User: The target is an RNA-binding protein from Williamsoniiplasma.

Target sequence: MSITTNNLRKDLFSKTLIDRHDLIRIVKTKNNEILIDHQQNLSGRGAYIQKNKQAILSLKKTNGLSRSLKTKVDESIYNQLLELFNE

Starting nanobody sequence: EVQLVESGGGLVQPGRSLTLSCAASGFDNLVLRMGWYRQAPGKQRELVAAIFFDQIKYADSVKGRFTISRDNAKNSIYLQMNSLRPEDTALYYCARTTVTDNNKRETYWGQGTQVTVSS

The two are predicted to dock like this:
Amino acid sequence: MSITTNNLRKDLFSKTLIDRHDLIRIVKTKNNEILIDHQQNLSGRGAYIQKNKQAILSLKKTNGLSRSLKTKVDESIYNQLLELFNE
Amino acid sequence: EVQLVESGGGLVQPGRSLTLSCAASGFDNLVLRMGWYRQAPGKQRELVAAIFFDQIKYADSVKGRFTISRDNAKNSIYLQMNSLRPEDTALYYCARTTVTDNNKRETYWGQGTQVTVSS
């Protein structure tokens, strides 16, 4: 098995390194916008979370994105993340 | 360009097994769902198995016989089909649903691979 470290990111839920393709990226853009980066290609400070509803709920409870992105993050981004899990 | 390519179909006797593969390329967006669907002649396309984030769903008719899996490194999903029956005869499609930058969901389909189960 070959794993490239170039693709590994810390998952905010497990605190372990996981291939970024198994994670959702949230970015603070140069314009100070907080967005879900569906393509993982936007410039800015990124945070990564596993694709799991309970992980998102846990992150919302602690406002973990605020610490990771080093900026104030309001509730709306967590609600957007939770909407991804609605079929 | 996005592309889904199925392979692994064929003609087999009842009771035998097949493994279908679906290789994806050109996808840049967040993937919400990956799955297998099938369409028999004269029937509507139906879900066989799907992965929606960390949840897997199977059609009742295939539970216990079919197993969906994925290999993210190869950008592929698989369908292991055991104990095949004549009623499993169909064109099998893989599908992938993504979320674009506009938060719109789009579903892409392969061209299908034929599975025929007969004596």

Reply: Every structure and binding effect described here is computed, not measured.

User: Is the nanobody's p.Phe53Thr variant better, worse or a tie?

Reply: Worse, by prediction. In CDR2, Phe53 rests against target Lys51, Leu84 and Phe85, while the smaller threonine reaches only Phe85. New contacts from binder Val31 and Asp54 apparently cannot offset the lost packing.

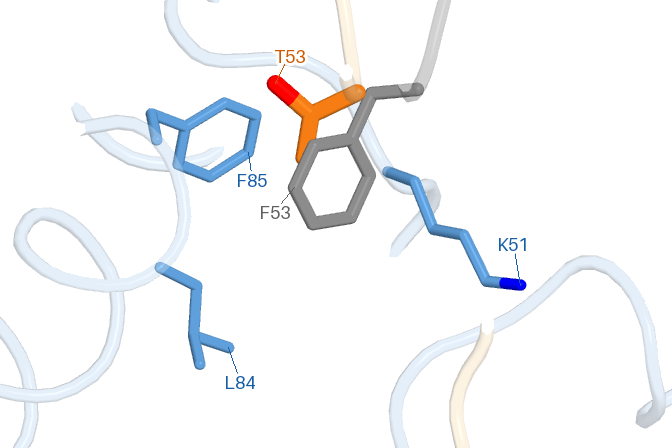
Binder p.Phe53Thr, with the old side chain gray, the new one orange, and target Lys51, Leu84 and Phe85 blue. These views use one predicted model apiece and draw its polar contacts as dashes; the text goes by what most predictions agree on, which may be fewer bonds.

User: How does p.Asp101Pro affect binding?

Reply: Favourably: predicted binding improves, making this the best design so far. In CDR3, Asp101 only grazes target His38 and Gln39, whereas proline sits against His38 and may stiffen the loop. That seems to outweigh losses that include binder Asn103's hydrogen bond to the same histidine.

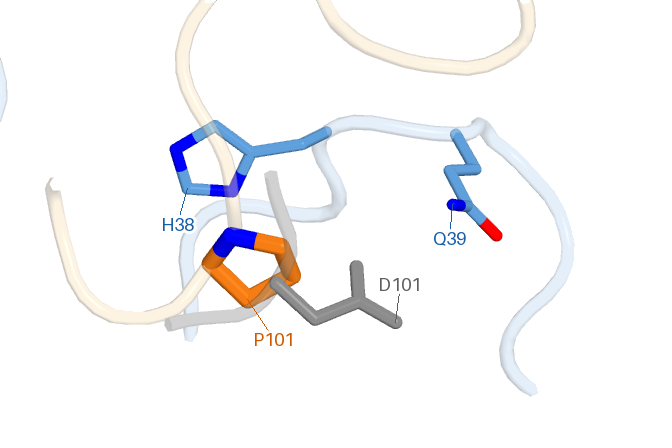
Binder p.Asp101Pro beside target His38 and Gln39.

User: Will p.Leu30Tyr with p.Pro101Tyr bind worse?

Reply: Yes, far worse in the prediction. CDR1 position 30 still touches target His38 but loses its backbone hydrogen bond there and its contact with target Leu84. Tyr101 leaves target His38 for Asn41 and Leu42. Either bulky ring could be responsible.

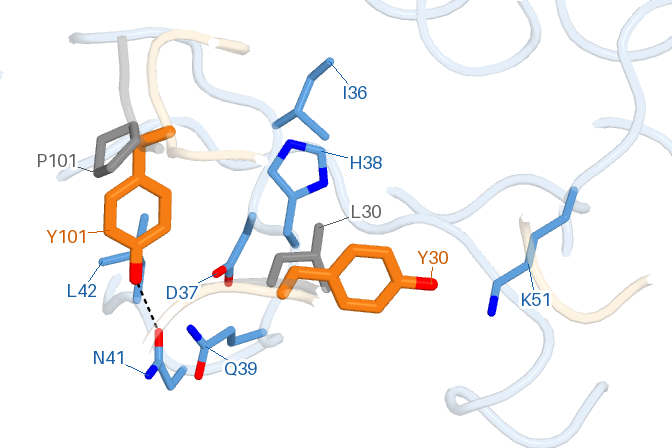
Binder p.Leu30Tyr and p.Pro101Tyr near target His38, Asn41 and Leu42, with the old binder overlaid on the new pose.

User: How would you tag p.Phe53Thr with p.Thr100Gly?

Reply: Better, as computed, and both carry forward. Thr53 touches target Lys51 and Phe85 but gives up Leu84, while Gly100 keeps CDR3's backbone hydrogen bond to target His38. Binder Leu30, Val31 and Asp54 gain contacts with target Ile24, Lys51 and Asn52, respectively. Thr53 alone hurt the starting design, so either glycine compensates or its effect depends on context.

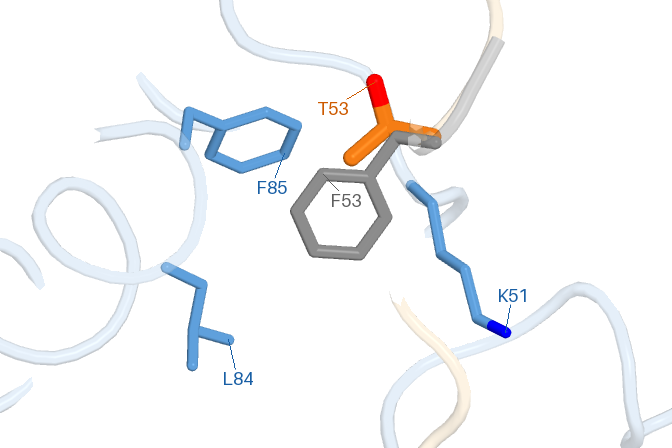
Binder p.Phe53Thr beside target Lys51, Leu84 and Phe85.

User: Characterise the effect of p.Leu30Ile with p.Arg33Lys.

Reply: Unfavourable: modelled binding suffers. Ile30 loses the backbone bond to target His38 and the contact with Leu84, perhaps because it branches closer to the backbone. Also in CDR1, Lys33 fails to keep arginine's salt bridge to target Glu87, and binder Phe52 loses its packing. This pair alone cannot assign blame.

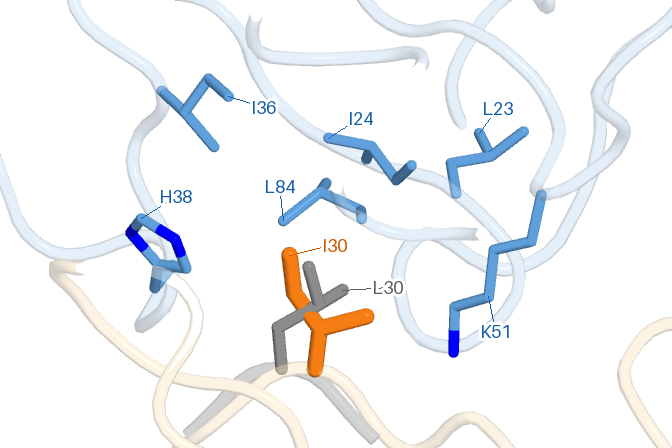
Binder p.Leu30Ile among target Ile24, His38, Lys51 and Leu84.

User: Is p.Val31Leu going to bind worse?

Reply: Yes, it is predicted to be far worse. Val31 in CDR1 bonds to target Lys51 through its backbone. With leucine, the nanobody cannot be placed reliably, so contacts offer no explanation.

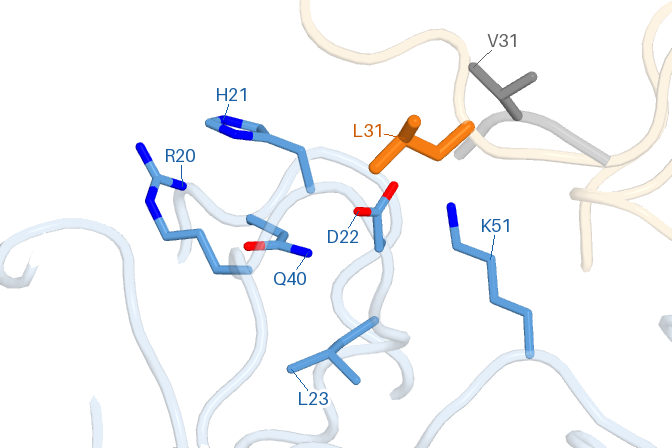
Binder p.Val31Leu with target Asp22, Leu23 and Lys51.

User: Better, worse or tie for p.Asn29Leu with p.Asp54Lys?

Reply: Worse, by a large predicted margin. Binder Asn29 in CDR1 and Asp54 in CDR2 hydrogen-bond to target Gln39 and Asn52, respectively. Leucine's side chain cannot form such bonds, and lysine might repel target Lys51, but the variant's pose is too uncertain to confirm either idea.

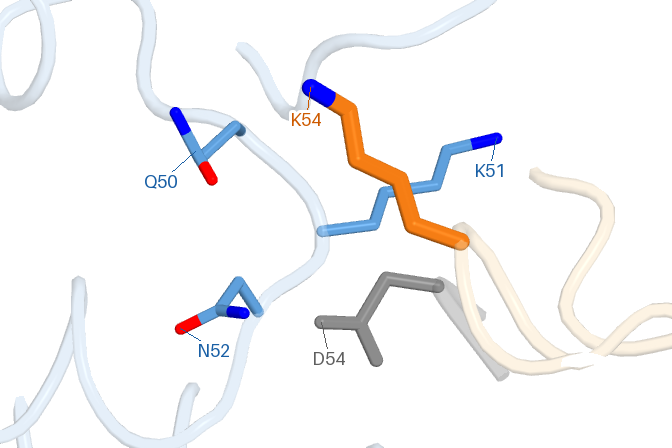
Binder p.Asp54Lys overlaid on the earlier pose, near target Gln50, Lys51 and Asn52.

User: What effect does p.Arg33Lys have alone?

Reply: A favourable one: computed binding improves, and this becomes the best design so far. Here lysine preserves the salt bridge to target Glu87, and binder Leu32 gains contact with target Leu84. The shorter cation may let CDR1 settle more snugly. This points to Ile30 as the liability in the earlier pair.

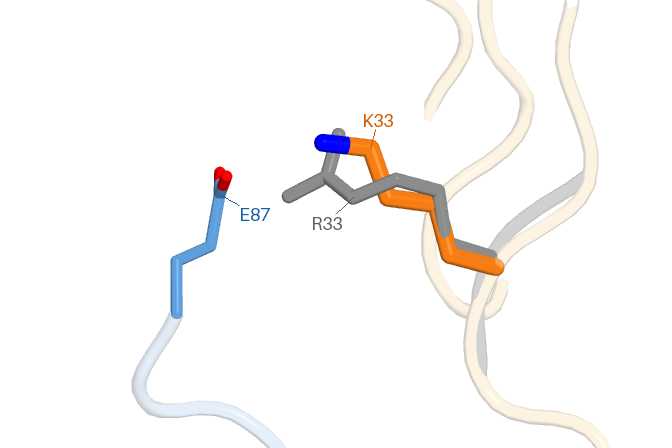
Binder p.Arg33Lys beside target Glu87.

User: Will p.Asp54Glu with p.Gly100Leu bind worse?

Reply: Yes, much worse, as modelled. Asp54 holds target Lys51 and Asn52 through hydrogen bonds and packing, but the longer glutamate hardly reaches them as the nanobody shifts. Leu100 retains the backbone bond to target His38, though its bulk could contribute to the shift.

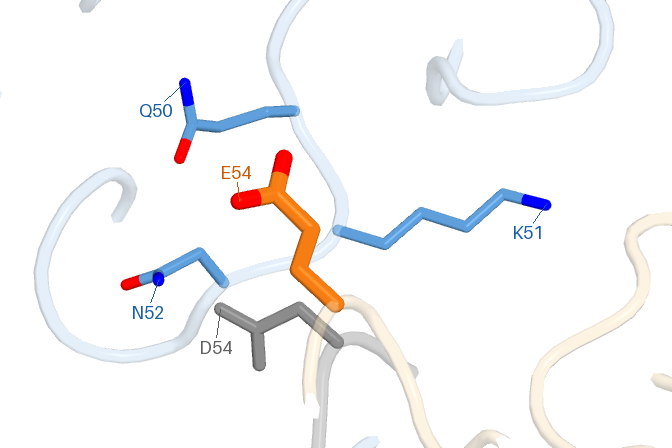
Binder p.Asp54Glu near target Gln50, Lys51 and Asn52.

User: Which tag fits p.Thr53Ser?

Reply: Worse, and the predicted drop is large. Without threonine's methyl group, position 53 keeps target Lys51 but loses Phe85. The pose moves, and binder Leu30 lets go of target His38. That small nonpolar contact may help orient the whole nanobody.

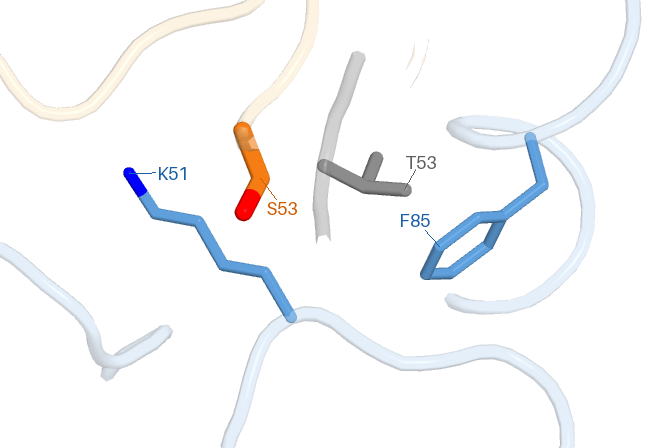
Binder p.Thr53Ser beside target Lys51 and Phe85.

User: What does p.Phe52Met do to binding?

Reply: It is very unfavourable in the prediction. Phe52 in CDR2 lies against target Phe85 and Glu87, whereas flexible methionine finds no lasting contact. Binder Leu32 also loses target Leu84, and binder Lys57 loses its salt bridge to target Glu87.

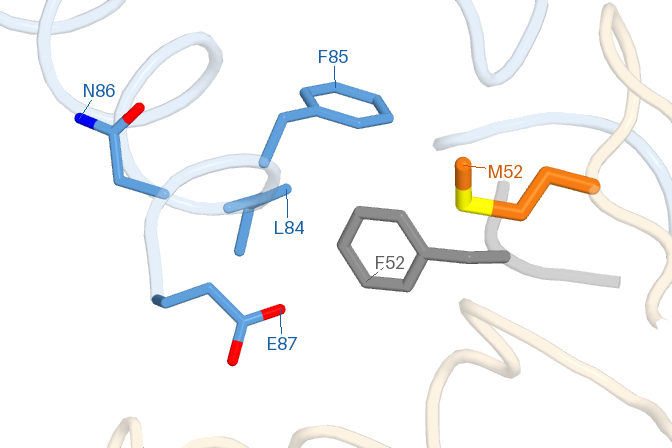
Binder p.Phe52Met near target Leu84, Phe85 and Glu87.

User: Is p.Phe52Lys going to bind worse?

Reply: Yes, far worse, by prediction. Lysine merely brushes target Glu87 despite their opposite charges, and the same binder Leu32 and Lys57 contacts disappear. Both replacements suggest that this site needs a flat aromatic surface.

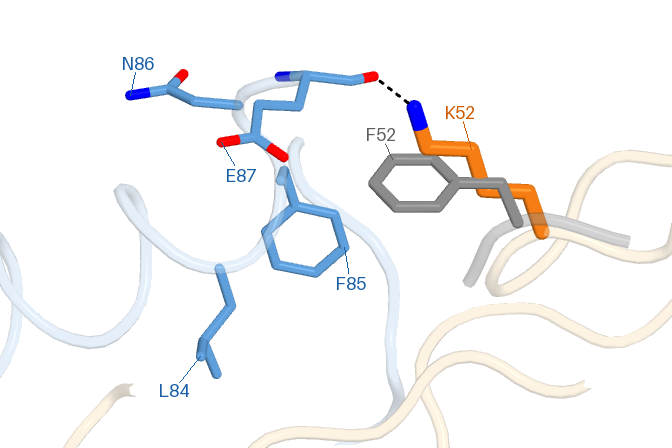
Binder p.Phe52Lys near target Leu84, Phe85 and Glu87.

User: Tag p.Asn29Tyr with p.Thr53Phe: better, worse or tie?

Reply: Worse, by a wide computed margin. Tyr29 trades a hydrogen bond to target Gln39 for simple packing, while Phe53 adds target Leu84 to its contacts. The lost bond is a plausible cause, but the pair does not isolate it.

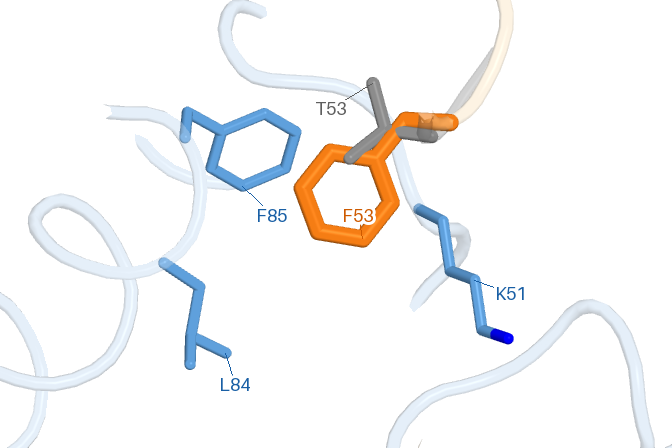
Binder p.Thr53Phe beside target Lys51, Leu84 and Phe85.

User: Characterise the effect of p.Arg105Lys.

Reply: Unfavourable: binding is expected to suffer. Arg105 in CDR3 hydrogen-bonds to the target backbone at Glu83, Leu84 and Asn86. Lysine keeps only the last, probably because it lacks arginine's broad array of donors. Binder Leu30 and Leu32 also lose target Leu84, although binder Val99 gains it.

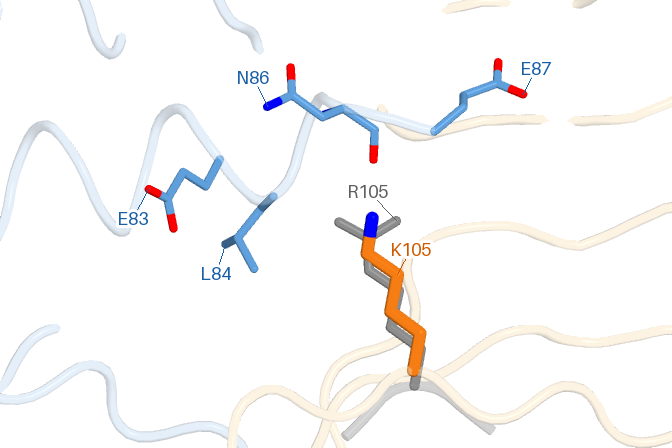
Binder p.Arg105Lys near target Glu83, Leu84 and Asn86.

User: Will p.Asp54Asn bind worse?

Reply: Yes, worse, as modelled. Asparagine still touches target Lys51 but loses the backbone bond there and all contact with Asn52. The size is similar, so aspartate's negative charge may matter beside that lysine.

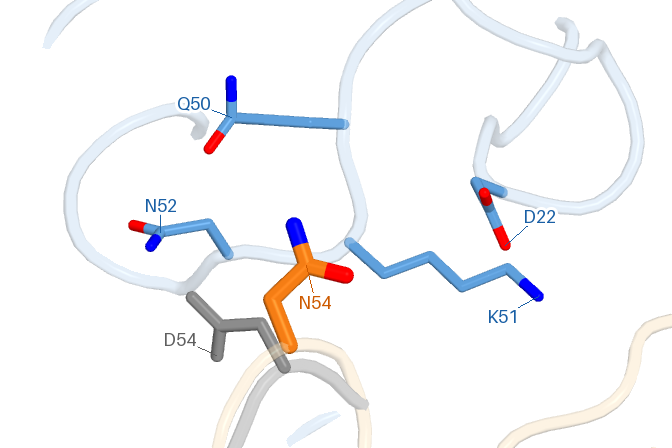
Binder p.Asp54Asn with target Asp22, Gln50, Lys51 and Asn52.

User: How would you tag p.Asn29Tyr alone?

Reply: Far worse, by prediction. The hydrogen bond to target Gln39 again gives way to packing, and binder Asp28 loses its contact there. A compact polar group seems to fit best, and Tyr29 could account for the earlier drop without any harm from binder Phe53.

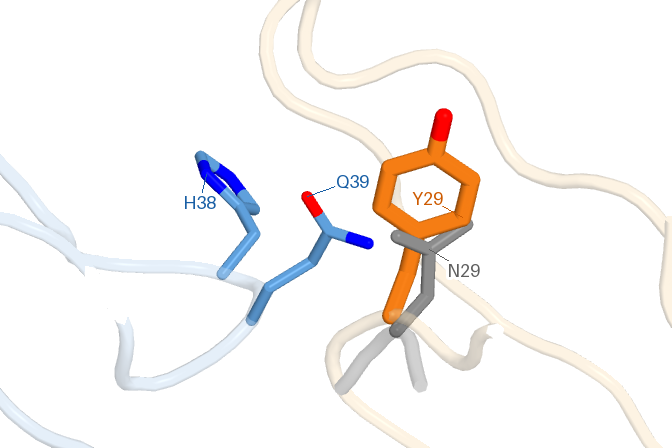
Binder p.Asn29Tyr beside target His38 and Gln39.

User: How does p.Asp54Glu alone affect binding?

Reply: Unfavourably: computed binding weakens. Glutamate keeps the charge and the hydrogen bond to target Asn52 but loses its hold on Lys51. Taken with asparagine, this suggests that both length and charge count.

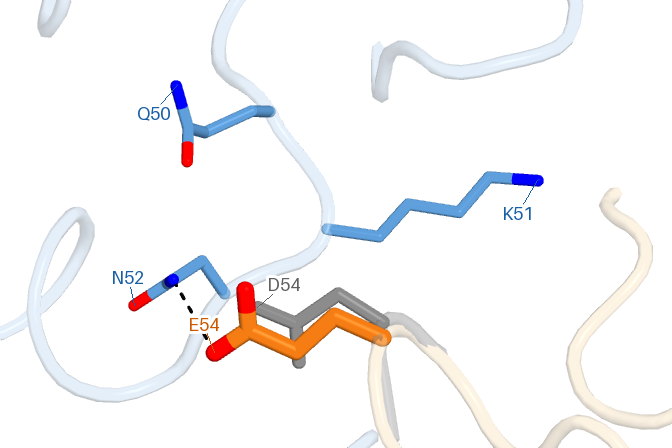
Binder p.Asp54Glu beside target Gln50, Lys51 and Asn52.

User: Is p.Val31Ile with p.Gly100Lys going to bind worse?

Reply: Yes, far worse in the prediction. Ile31 preserves the backbone bond to target Lys51, while Lys100 loses the one to target His38. That hints at position 100, but neither replacement is tested alone.

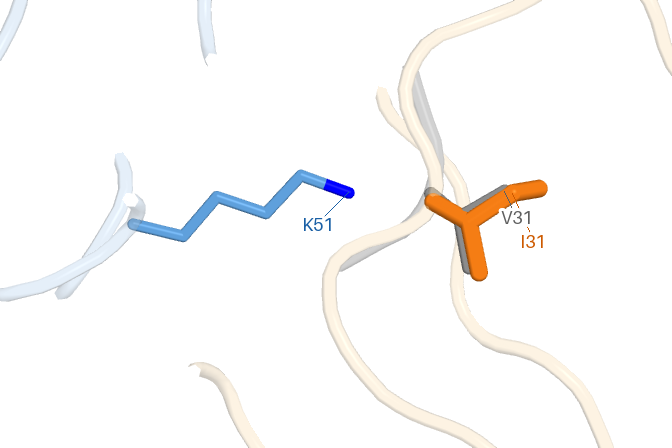
Binder p.Val31Ile beside target Lys51.

User: Which design is best overall?

Reply: The one carrying p.Arg33Lys, p.Phe53Thr, p.Thr100Gly and p.Asp101Pro. It is predicted to bind far better than the start, with a confidently modelled interface.

Its sequence: EVQLVESGGGLVQPGRSLTLSCAASGFDNLVLKMGWYRQAPGKQRELVAAIFTDQIKYADSVKGRFTISRDNAKNSIYLQMNSLRPEDTALYYCARTTVGPNNKRETYWGQGTQVTVSS

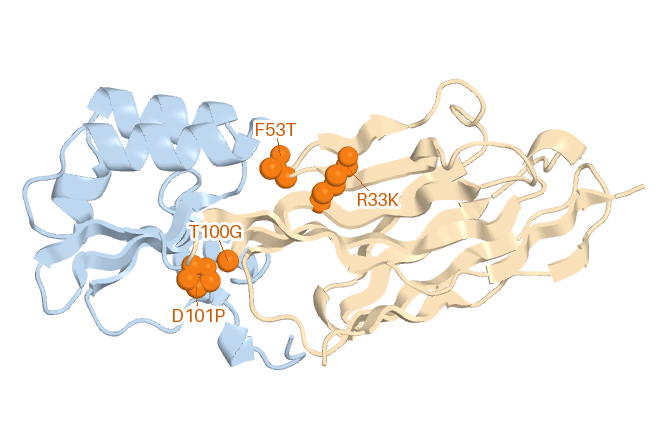
The final complex, with the target pale blue, the binder pale orange and side chains that differ from the start as orange spheres.

User: What does this target want from a binder?

Reply: Around target His38 and Gln39, the predictions favour a small hydrogen-bonding residue at binder position 29, leucine at 30, and glycine and proline at 100 and 101, though glycine's own contribution is never isolated. Target Lys51 and Asn52 suit the binder's Val31 backbone and its short, acidic Asp54.

Along target Glu83 to Glu87, they favour an aromatic ring at binder position 52, threonine's methyl at 53 alongside this CDR3, lysine at 33 for a salt bridge, and arginine at 105 to grip the backbone.

They disfavour enlarging binder positions 29 and 31 or removing the ring at 52. Even conservative replacements, such as serine at 53, glutamate or asparagine at 54 and lysine at 105, cost predicted binding.